# Designing a minibinder for a Chromatiales nuclease

A valine sits among arginines on a helix of the putative pre-16S rRNA nuclease from Chromatiales, a greasy spot on a positively charged surface. This protein is our target, and our binder has 79 residues. All structures and effects on binding here are computed, not measured, and reflect how a structure prediction model judges the interface.

Target sequence: MTEPTSGSPRSAPAPSPNEPNGQANDQANGQATGQATGHATGQATRQATYQALAFDYGEWRIGIAIGDRRLGTGRPLTTLHNRNADQIDWAAIEALTAEWQPAALVVGWPIDDAGRCYPQAAAVRRFANRLRVRSGRPVYVVDERLSSEQAAERLGRQTIARDPAQLDAMAAAVILDGFFAEDSPRPIEDVTKAEVTTNLVDAAATGRD

Starting binder: MPKRKFPKKPKKLVKLLKKAIKKLKKKGFYMPDDFEDFAENYDPNDPNFPDQADDFFDDYFANEDELQDFLRTILARAR

Backbone model:
Amino acid sequence: MTEPTSGSPRSAPAPSPNEPNGQANDQANGQATGQATGHATGQATRQATYQALAFDYGEWRIGIAIGDRRLGTGRPLTTLHNRNADQIDWAAIEALTAEWQPAALVVGWPIDDAGRCYPQAAAVRRFANRLRVRSGRPVYVVDERLSSEQAAERLGRQTIARDPAQLDAMAAAVILDGFFAEDSPRPIEDVTKAEVTTNLVDAAATGRD
Amino acid sequence: MPKRKFPKKPKKLVKLLKKAIKKLKKKGFYMPDDFEDFAENYDPNDPNFPDQADDFFDDYFANEDELQDFLRTILARAR
Repeated sequence: MTEPTSGSPRSAPAPSPNEPNGQANDQANGQATGQATGHATGQATRQATYQALAFDYGEWRIGIAIGDRRLGTGRPLTTLHNRNADQIDWAAIEALTAEWQPAALVVGWPIDDAGRCYPQAAAVRRFANRLRVRSGRPVYVVDERLSSEQAAERLGRQTIARDPAQLDAMAAAVILDGFFAEDSPRPIEDVTKAEVTTNLVDAAATGRD
Repeated sequence: MPKRKFPKKPKKLVKLLKKAIKKLKKKGFYMPDDFEDFAENYDPNDPNFPDQADDFFDDYFANEDELQDFLRTILARAR
């Protein structure tokens, strides 16, 4: 991404015409959230326009990272531990969104080279939809094919063996790096249920995952 | 249908959702477009409606209690 996600442009941000609210993702969500929250402090919320949180969603763990589009990179924040999709610590996620006031939320998207969905994509889509409803913020999906490999390279085998959860948070940081590099990130609203139930990876087709 | 989570009372649930949408829109508060689209396309006479509602709400909520908590929250925001 060569252009920053500026708080100035209301109608022309990098997000594609598939943006969830039709206009600038950071502006629409940040403006509404800031004005609604503060009522007299809308100026303060514009300063969070460039921040994004990224999520590496898994059945047992959710890696989370924070980043600033002006810096073009993310850093790991934490990993949440779930029992299953219905036991997500939404209070922790909501506390992070309240603390960081991100203009965008980003979720790693589990597809192969042909754009076919791995089996977990349905759960990831559901998580991203729940994230959108609960946060009231734009949510994007970003291809995560190499995020675990790159995260492992950054952490090293010894760190991963001691604390495997650090890999999840670092993978979220890699996902966020990819989001900042993307010119037209895909809004979650564009991902249909049919896509995640019918456009699936053949079990023998890839070998990569 | 071994795992239908929603809704036990679909007509009542859709009425409550439509009411919440109307109140929030009148006050200028956010409501996701896909919730509005679902509420506008409601057909109580469609024999498939219980499955359609279950499929739709499963994208957003773990169970009916979460859906009711969400509706309660947005109605309280609308005052």

The valine is target Val133, initially touched by binder Phe35, Tyr60, Phe61 and Phe70. Around it, binder Asp34, Asp59 and Glu66 form salt bridges with target arginines. Every mutation is in the binder, and every residue numbered above 79 is the target's.

## Trial 1

Q: Loop residue Arg4 has no steady target contact, while Tyr30, also in a loop, rests against target Gly136. What does Arg4→Lys + Tyr30→Pro do?

A: The modelled interaction gets stronger, making this the running best. The binder shifts, Pro30 makes a backbone hydrogen bond to Arg132, and Phe29 takes over at Gly136, though Asp34 loses its salt bridge. Proline may stiffen the loop usefully, but neither mutation is tested alone.

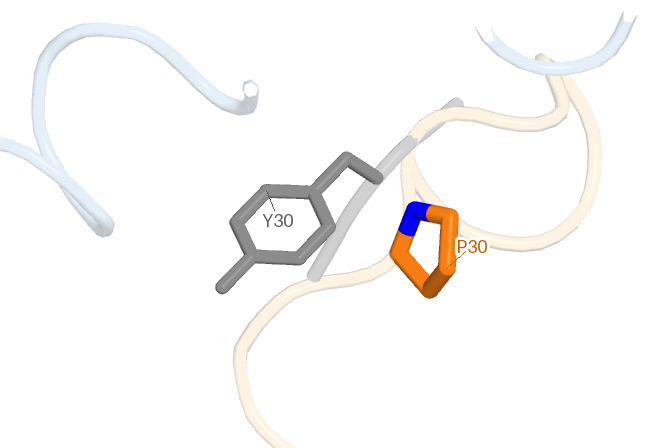
Tyr30→Pro, with the old side chain gray and the new one orange; target residues, blue in other close-ups, are too distant to draw. Here and below, any dashes link polar atoms that lie close in one sampled model; the description keeps to bonds found in a majority of the models.

## Trial 2

Q: Loop residue Phe29 touches Gly136, Asp59 in helix 3 pairs with Arg125 and Lys193, and Glu66 in helix 4 pairs with Arg130 and Arg134. How does Phe29→His + Asp59→Ile + Glu66→Gly fare?

A: It is predicted to bind far more weakly than the running best. No reliable pose emerges, plausibly because two acids that complemented the positive surface are gone.

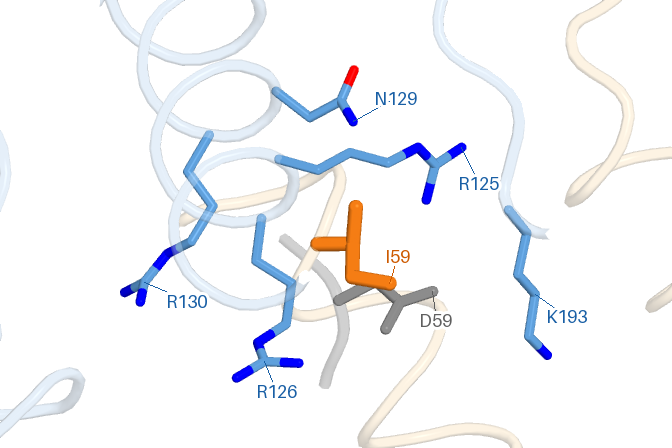
Asp59→Ile, with target Arg125, Arg126, Arg130 and Lys193.

## Trial 3

Q: In the loops, Phe29 meets Gly136, Pro32 lies against Arg132 and Val133, and Arg79 has no steady partner. What about Phe29→Ser + Pro32→Asp + Arg79→Tyr?

A: This is predicted to be very damaging. The binder cannot be placed confidently, perhaps because two nonpolar contact residues become polar.

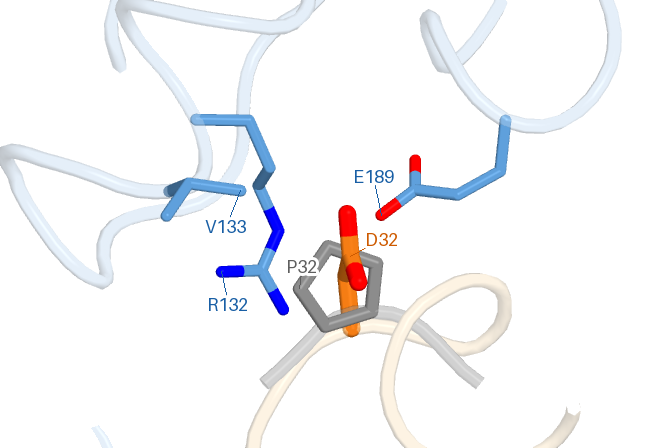
Pro32→Asp, overlaid on the earlier pose with target Arg132, Val133 and Glu189.

## Trial 4

Q: Asp59 and Glu66 hold their salt bridges, while loop residue Arg77 has no lasting contact. What follows from Asp59→Glu + Glu66→Arg + Arg77→Lys?

A: The modelled interaction gets much weaker, with no dependable pose. Two mutations conserve charge, so suspicion falls on Arg66, which would face target Arg130 and Arg134. The longer acid at 59 could also contribute.

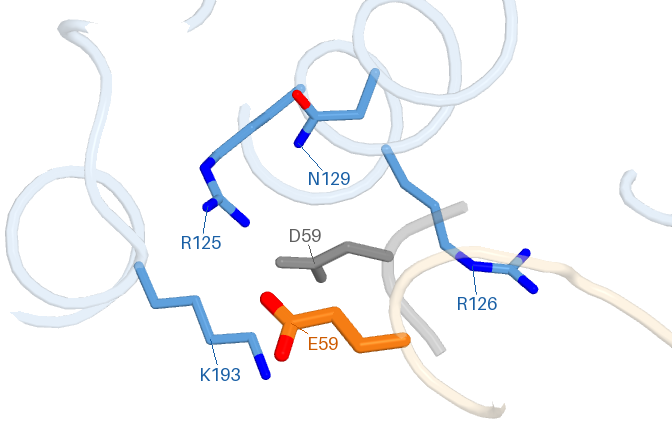
Asp59→Glu, overlaid on the earlier pose with target Arg125, Arg126 and Lys193.

## Trial 5

Q: Tyr60 in helix 3 covers Asn129 and Val133. Loop residue Phe61 touches Val133 and makes a backbone hydrogen bond to Arg126, and Glu66 bridges two arginines. What does Tyr60→Thr + Phe61→Gln + Glu66→Gln bring?

A: The variant is predicted to bind far more weakly. Its position is uncertain, but losing two rings and a charge probably costs both hydrophobic burial and electrostatic attraction.

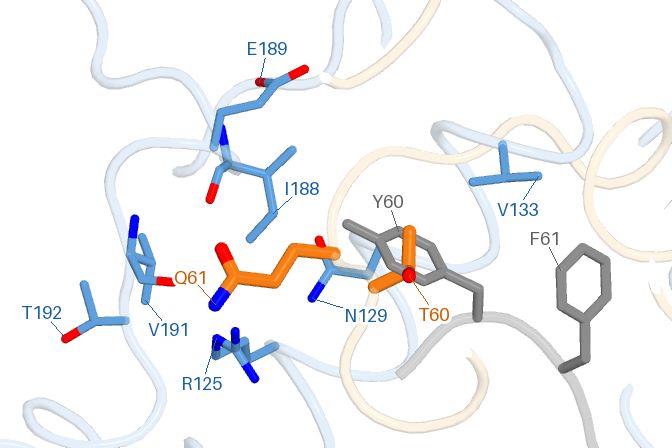
Tyr60→Thr + Phe61→Gln, overlaid on the earlier pose with target Arg125, Asn129 and Val133.

## Trial 6

Q: Pro32 contacts Arg132 and Val133, whereas loop residues Lys5 and Arg77 touch nothing consistently. How about Lys5→Glu + Pro32→Asp + Arg77→Thr?

A: The set is predicted to be very harmful, and no convincing pose is found. Pro32→Asp recurs from trial 3, hinting that a carboxylate fits poorly beside Val133, even with an arginine nearby.

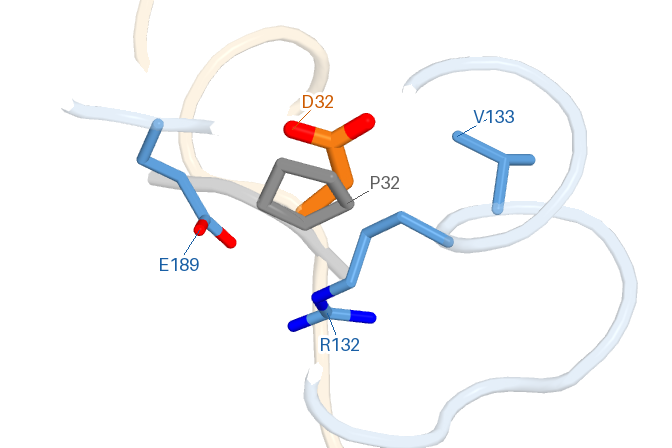
Pro32→Asp, placed on the earlier pose beside target Arg132, Val133 and Glu189.

## Trial 7

Q: Pro32 still lies on Arg132 and Val133, Asp33 in helix 2 has no steady partner, and loop residue Ala62 grazes Arg126 and Arg130. What does Pro32→Phe + Asp33→Ser + Ala62→Glu do?

A: It is predicted to bind more tightly and becomes the running best. Glu62 forms a salt bridge with Arg130, Phe32 leans on Arg132, and Ser33 brushes Glu189 and Asp190. As the pose shifts, Met31 replaces Phe29 and Pro30 at Gly136 and Arg132 and also reaches Arg137. The added charge pair and the reseated loop may both help.

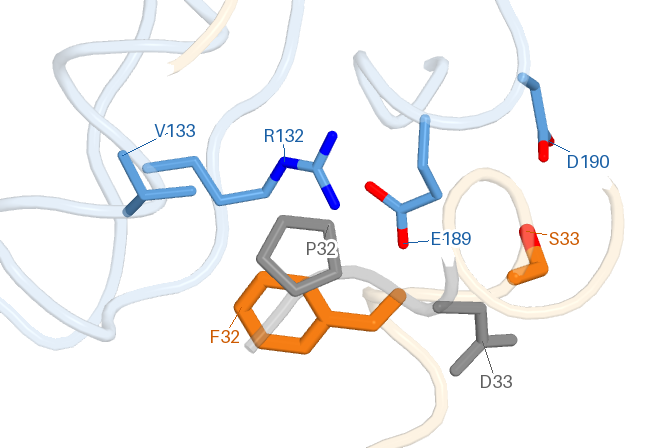
Pro32→Phe + Asp33→Ser, with target Arg132, Val133, Glu189 and Asp190.

## Trial 8

Q: Pro30 skims Glu189, Glu62 pairs with Arg130, and Phe70 in helix 4 rests on Val133. What comes of Pro30→Asp + Glu62→Asp + Phe70→Tyr?

A: The modelled interaction gets weaker. Asp62 bridges both Arg126 and Arg130, Tyr70 keeps Val133, and Asp30 has no steady contact, so the contacts do not readily explain the loss.

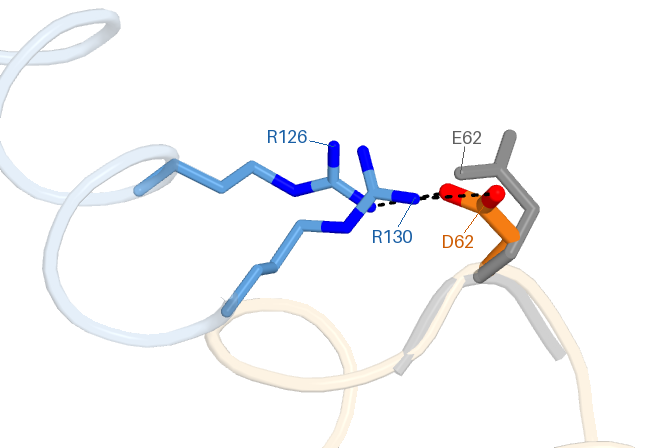
Glu62→Asp, with target Arg126 and Arg130.

## Trial 9

Q: Lys4 has no steady partner, Pro30 just reaches Glu189, and Phe70 touches Val133. How does Lys4→Arg + Pro30→Tyr + Phe70→Tyr fare?

A: The combination is predicted to be advantageous and is carried forward, undoing both mutations of trial 1. The pose shifts, yet these three positions keep their contacts, leaving the gain unexplained. Tyr70 has now appeared in both a loss and a gain, so its companions evidently matter.

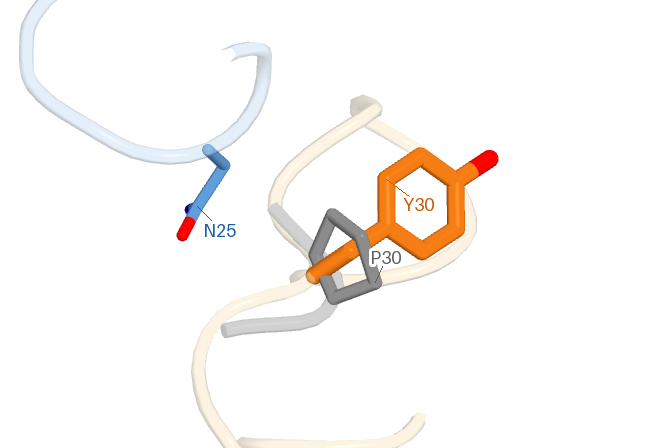
Pro30→Tyr, with target Asn25.

## Trial 10

Q: Loop residue Met31 makes a backbone hydrogen bond to Arg132 and nestles against Arg137 and Pro138. Phe32 grazes Arg132, while Asp34 in helix 2 pairs with it again and touches Glu189. What about Met31→Leu + Phe32→Ser + Asp34→Glu?

A: This design is predicted to bind much more weakly. Leu31 keeps the hydrogen bond but loses the packing, Ser32 disengages, and Glu34 moves to Arg125, Thr192 and Lys193. The new contacts apparently cannot replace the side-chain grip around Arg132.

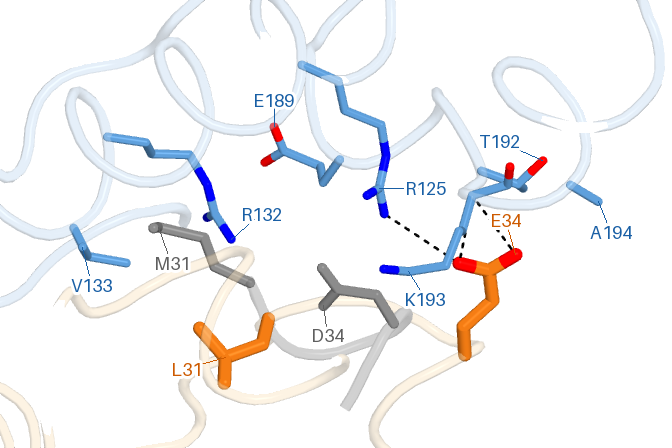
Met31→Leu + Asp34→Glu, with target Arg125, Arg132, Thr192 and Lys193.

## Trial 11

Q: Asp58 in helix 3 holds Arg126 through a salt bridge and a backbone hydrogen bond. Phe29 and helix 4's Thr73 lack steady contacts. What does Phe29→Leu + Asp58→Lys + Thr73→Arg do?

A: It is predicted to be tolerated, with little change, so the running best stays. Lys58 only brushes Arg126, and Leu29 and Arg73 find no partners. Met31 loses contacts while Phe32 settles against Asn129, Arg132 and Val133, which may offset the losses.

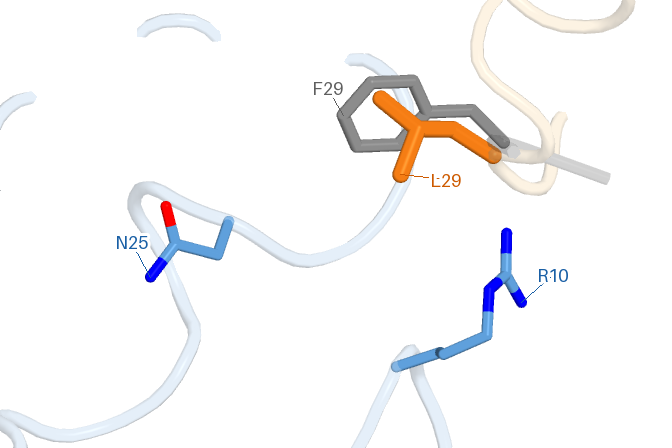
Phe29→Leu, with target Arg10 and Asn25.

## Trial 12

Q: Pro7 in a loop and Lys27 in helix 1 make no lasting contact, and Tyr70 sits on Val133. What follows from Pro7→Ala + Lys27→Arg + Tyr70→Trp?

A: The modelled interaction gets stronger, giving a new running best. Trp70 spans target Ala14 and Val133 and hydrogen-bonds to the Val133 backbone. Ala7 and Arg27 remain unengaged, so the broad indole ring with its NH donor is a plausible cause, though it is not tested alone.

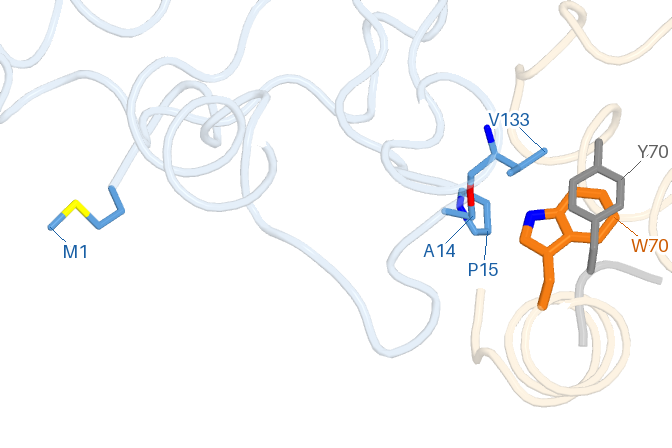
Tyr70→Trp, with target Ala14, Pro15 and Val133.

## Trial 13

Q: Loop residue Gly28 makes a backbone hydrogen bond to target Asn21, Met31 engages Arg132, Arg137 and Pro138, and Tyr60 covers Asn129 and Val133. How about Gly28→Thr + Met31→Arg + Tyr60→Asp?

A: Together they are predicted to be severely damaging, and no trustworthy pose remains. Arg31 may be repelled by the arginines, Asp60 offers Val133 no ring, and threonine may restrict the loop.

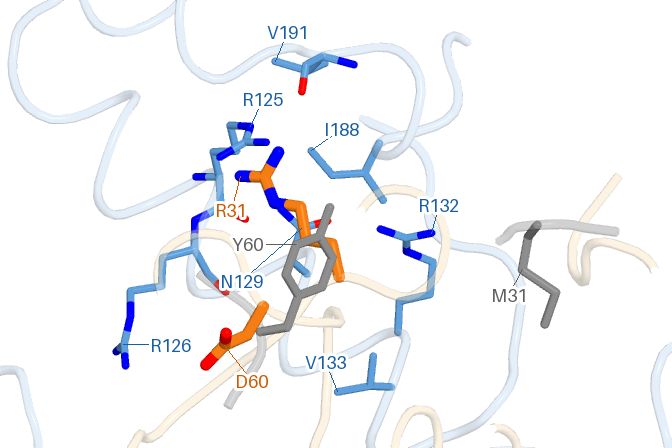
Met31→Arg + Tyr60→Asp, overlaid on the earlier pose with target Asn129, Arg132 and Val133.

## Trial 14

Q: Phe32 leans on Arg132, while Arg77 and helix 4's Ile74 have no steady partners. What does Phe32→Gln + Ile74→Trp + Arg77→Lys bring?

A: The binder is predicted to bind far more weakly. In a different pose, Gln32 hydrogen-bonds to Asn129 and touches Glu189, and Trp74 skims Arg132. Losing the ring at 32 or adding bulk at 74 may upset the fit.

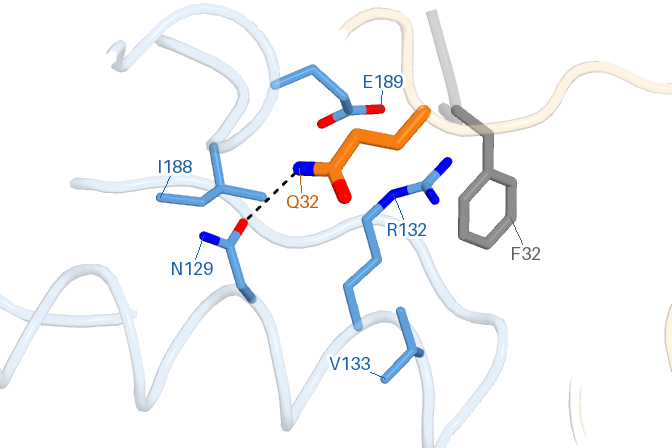
Phe32→Gln, with target Asn129, Arg132 and Glu189.

## Trial 15

Q: In helix 2, Asp34 pairs with Arg132 and touches Glu189, and Phe35 rests on Val133. Ile74 is unengaged. How does Asp34→Glu + Phe35→Ile + Ile74→Arg fare?

A: The set is predicted to be harmful. Glu34 keeps the salt bridge, but Ile35 and Arg74 make no steady contact, and Met31 lets go of Arg132 and Arg137. Lost packing is the likely cost.

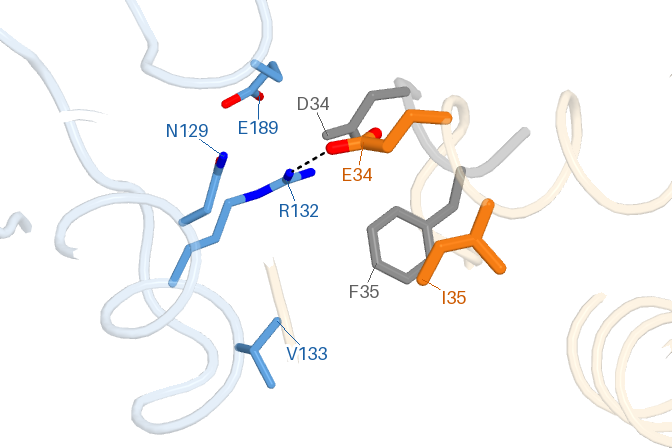
Asp34→Glu + Phe35→Ile, with target Arg132, Val133 and Glu189.

## What this target wants

The overall best is the design from trial 12, predicted to bind far more tightly than the start. Its net mutations are Pro7→Ala + Lys27→Arg + Pro32→Phe + Asp33→Ser + Ala62→Glu + Phe70→Trp.

Final binder: MPKRKFAKKPKKLVKLLKKAIKKLKKRGFYMFSDFEDFAENYDPNDPNFPDQADDFFDDYFENEDELQDWLRTILARAR

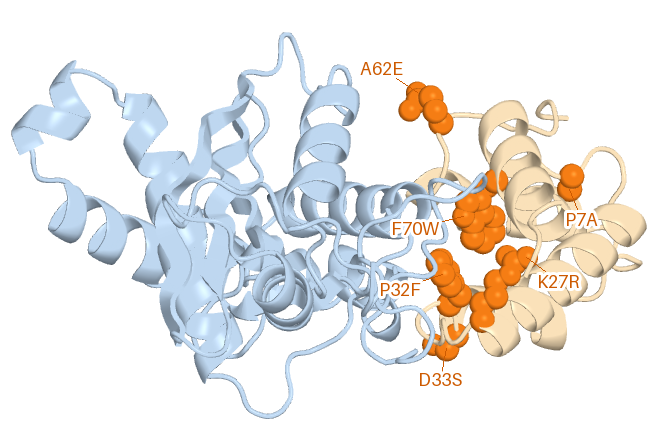
The final complex, with the target pale blue, the binder pale orange and side chains that differ from the start as orange spheres.

Because the mutations come in groups, individual preferences are inferences. The predictions favor aromatic side chains around target Val133, at binder positions 35, 60, 61 and 70, with tryptophan at 70 adding a hydrogen bond. They also favor Met31 and Phe32, whose nonpolar surfaces lie along target Arg132.

Around this core, they favor acids facing the target's positive charges: Asp34 for Arg132, Asp55 for Lys193, Asp59 for Arg125 and Lys193, Glu62 for Arg126 and Arg130, and Glu66 for Arg134. The acid at 58 appears more negotiable.

The predictions argue against polar side chains at 32, a positive charge at 31 or 66, removing the acids at 59 and 66, and trading the rings around Val133 for smaller or polar groups.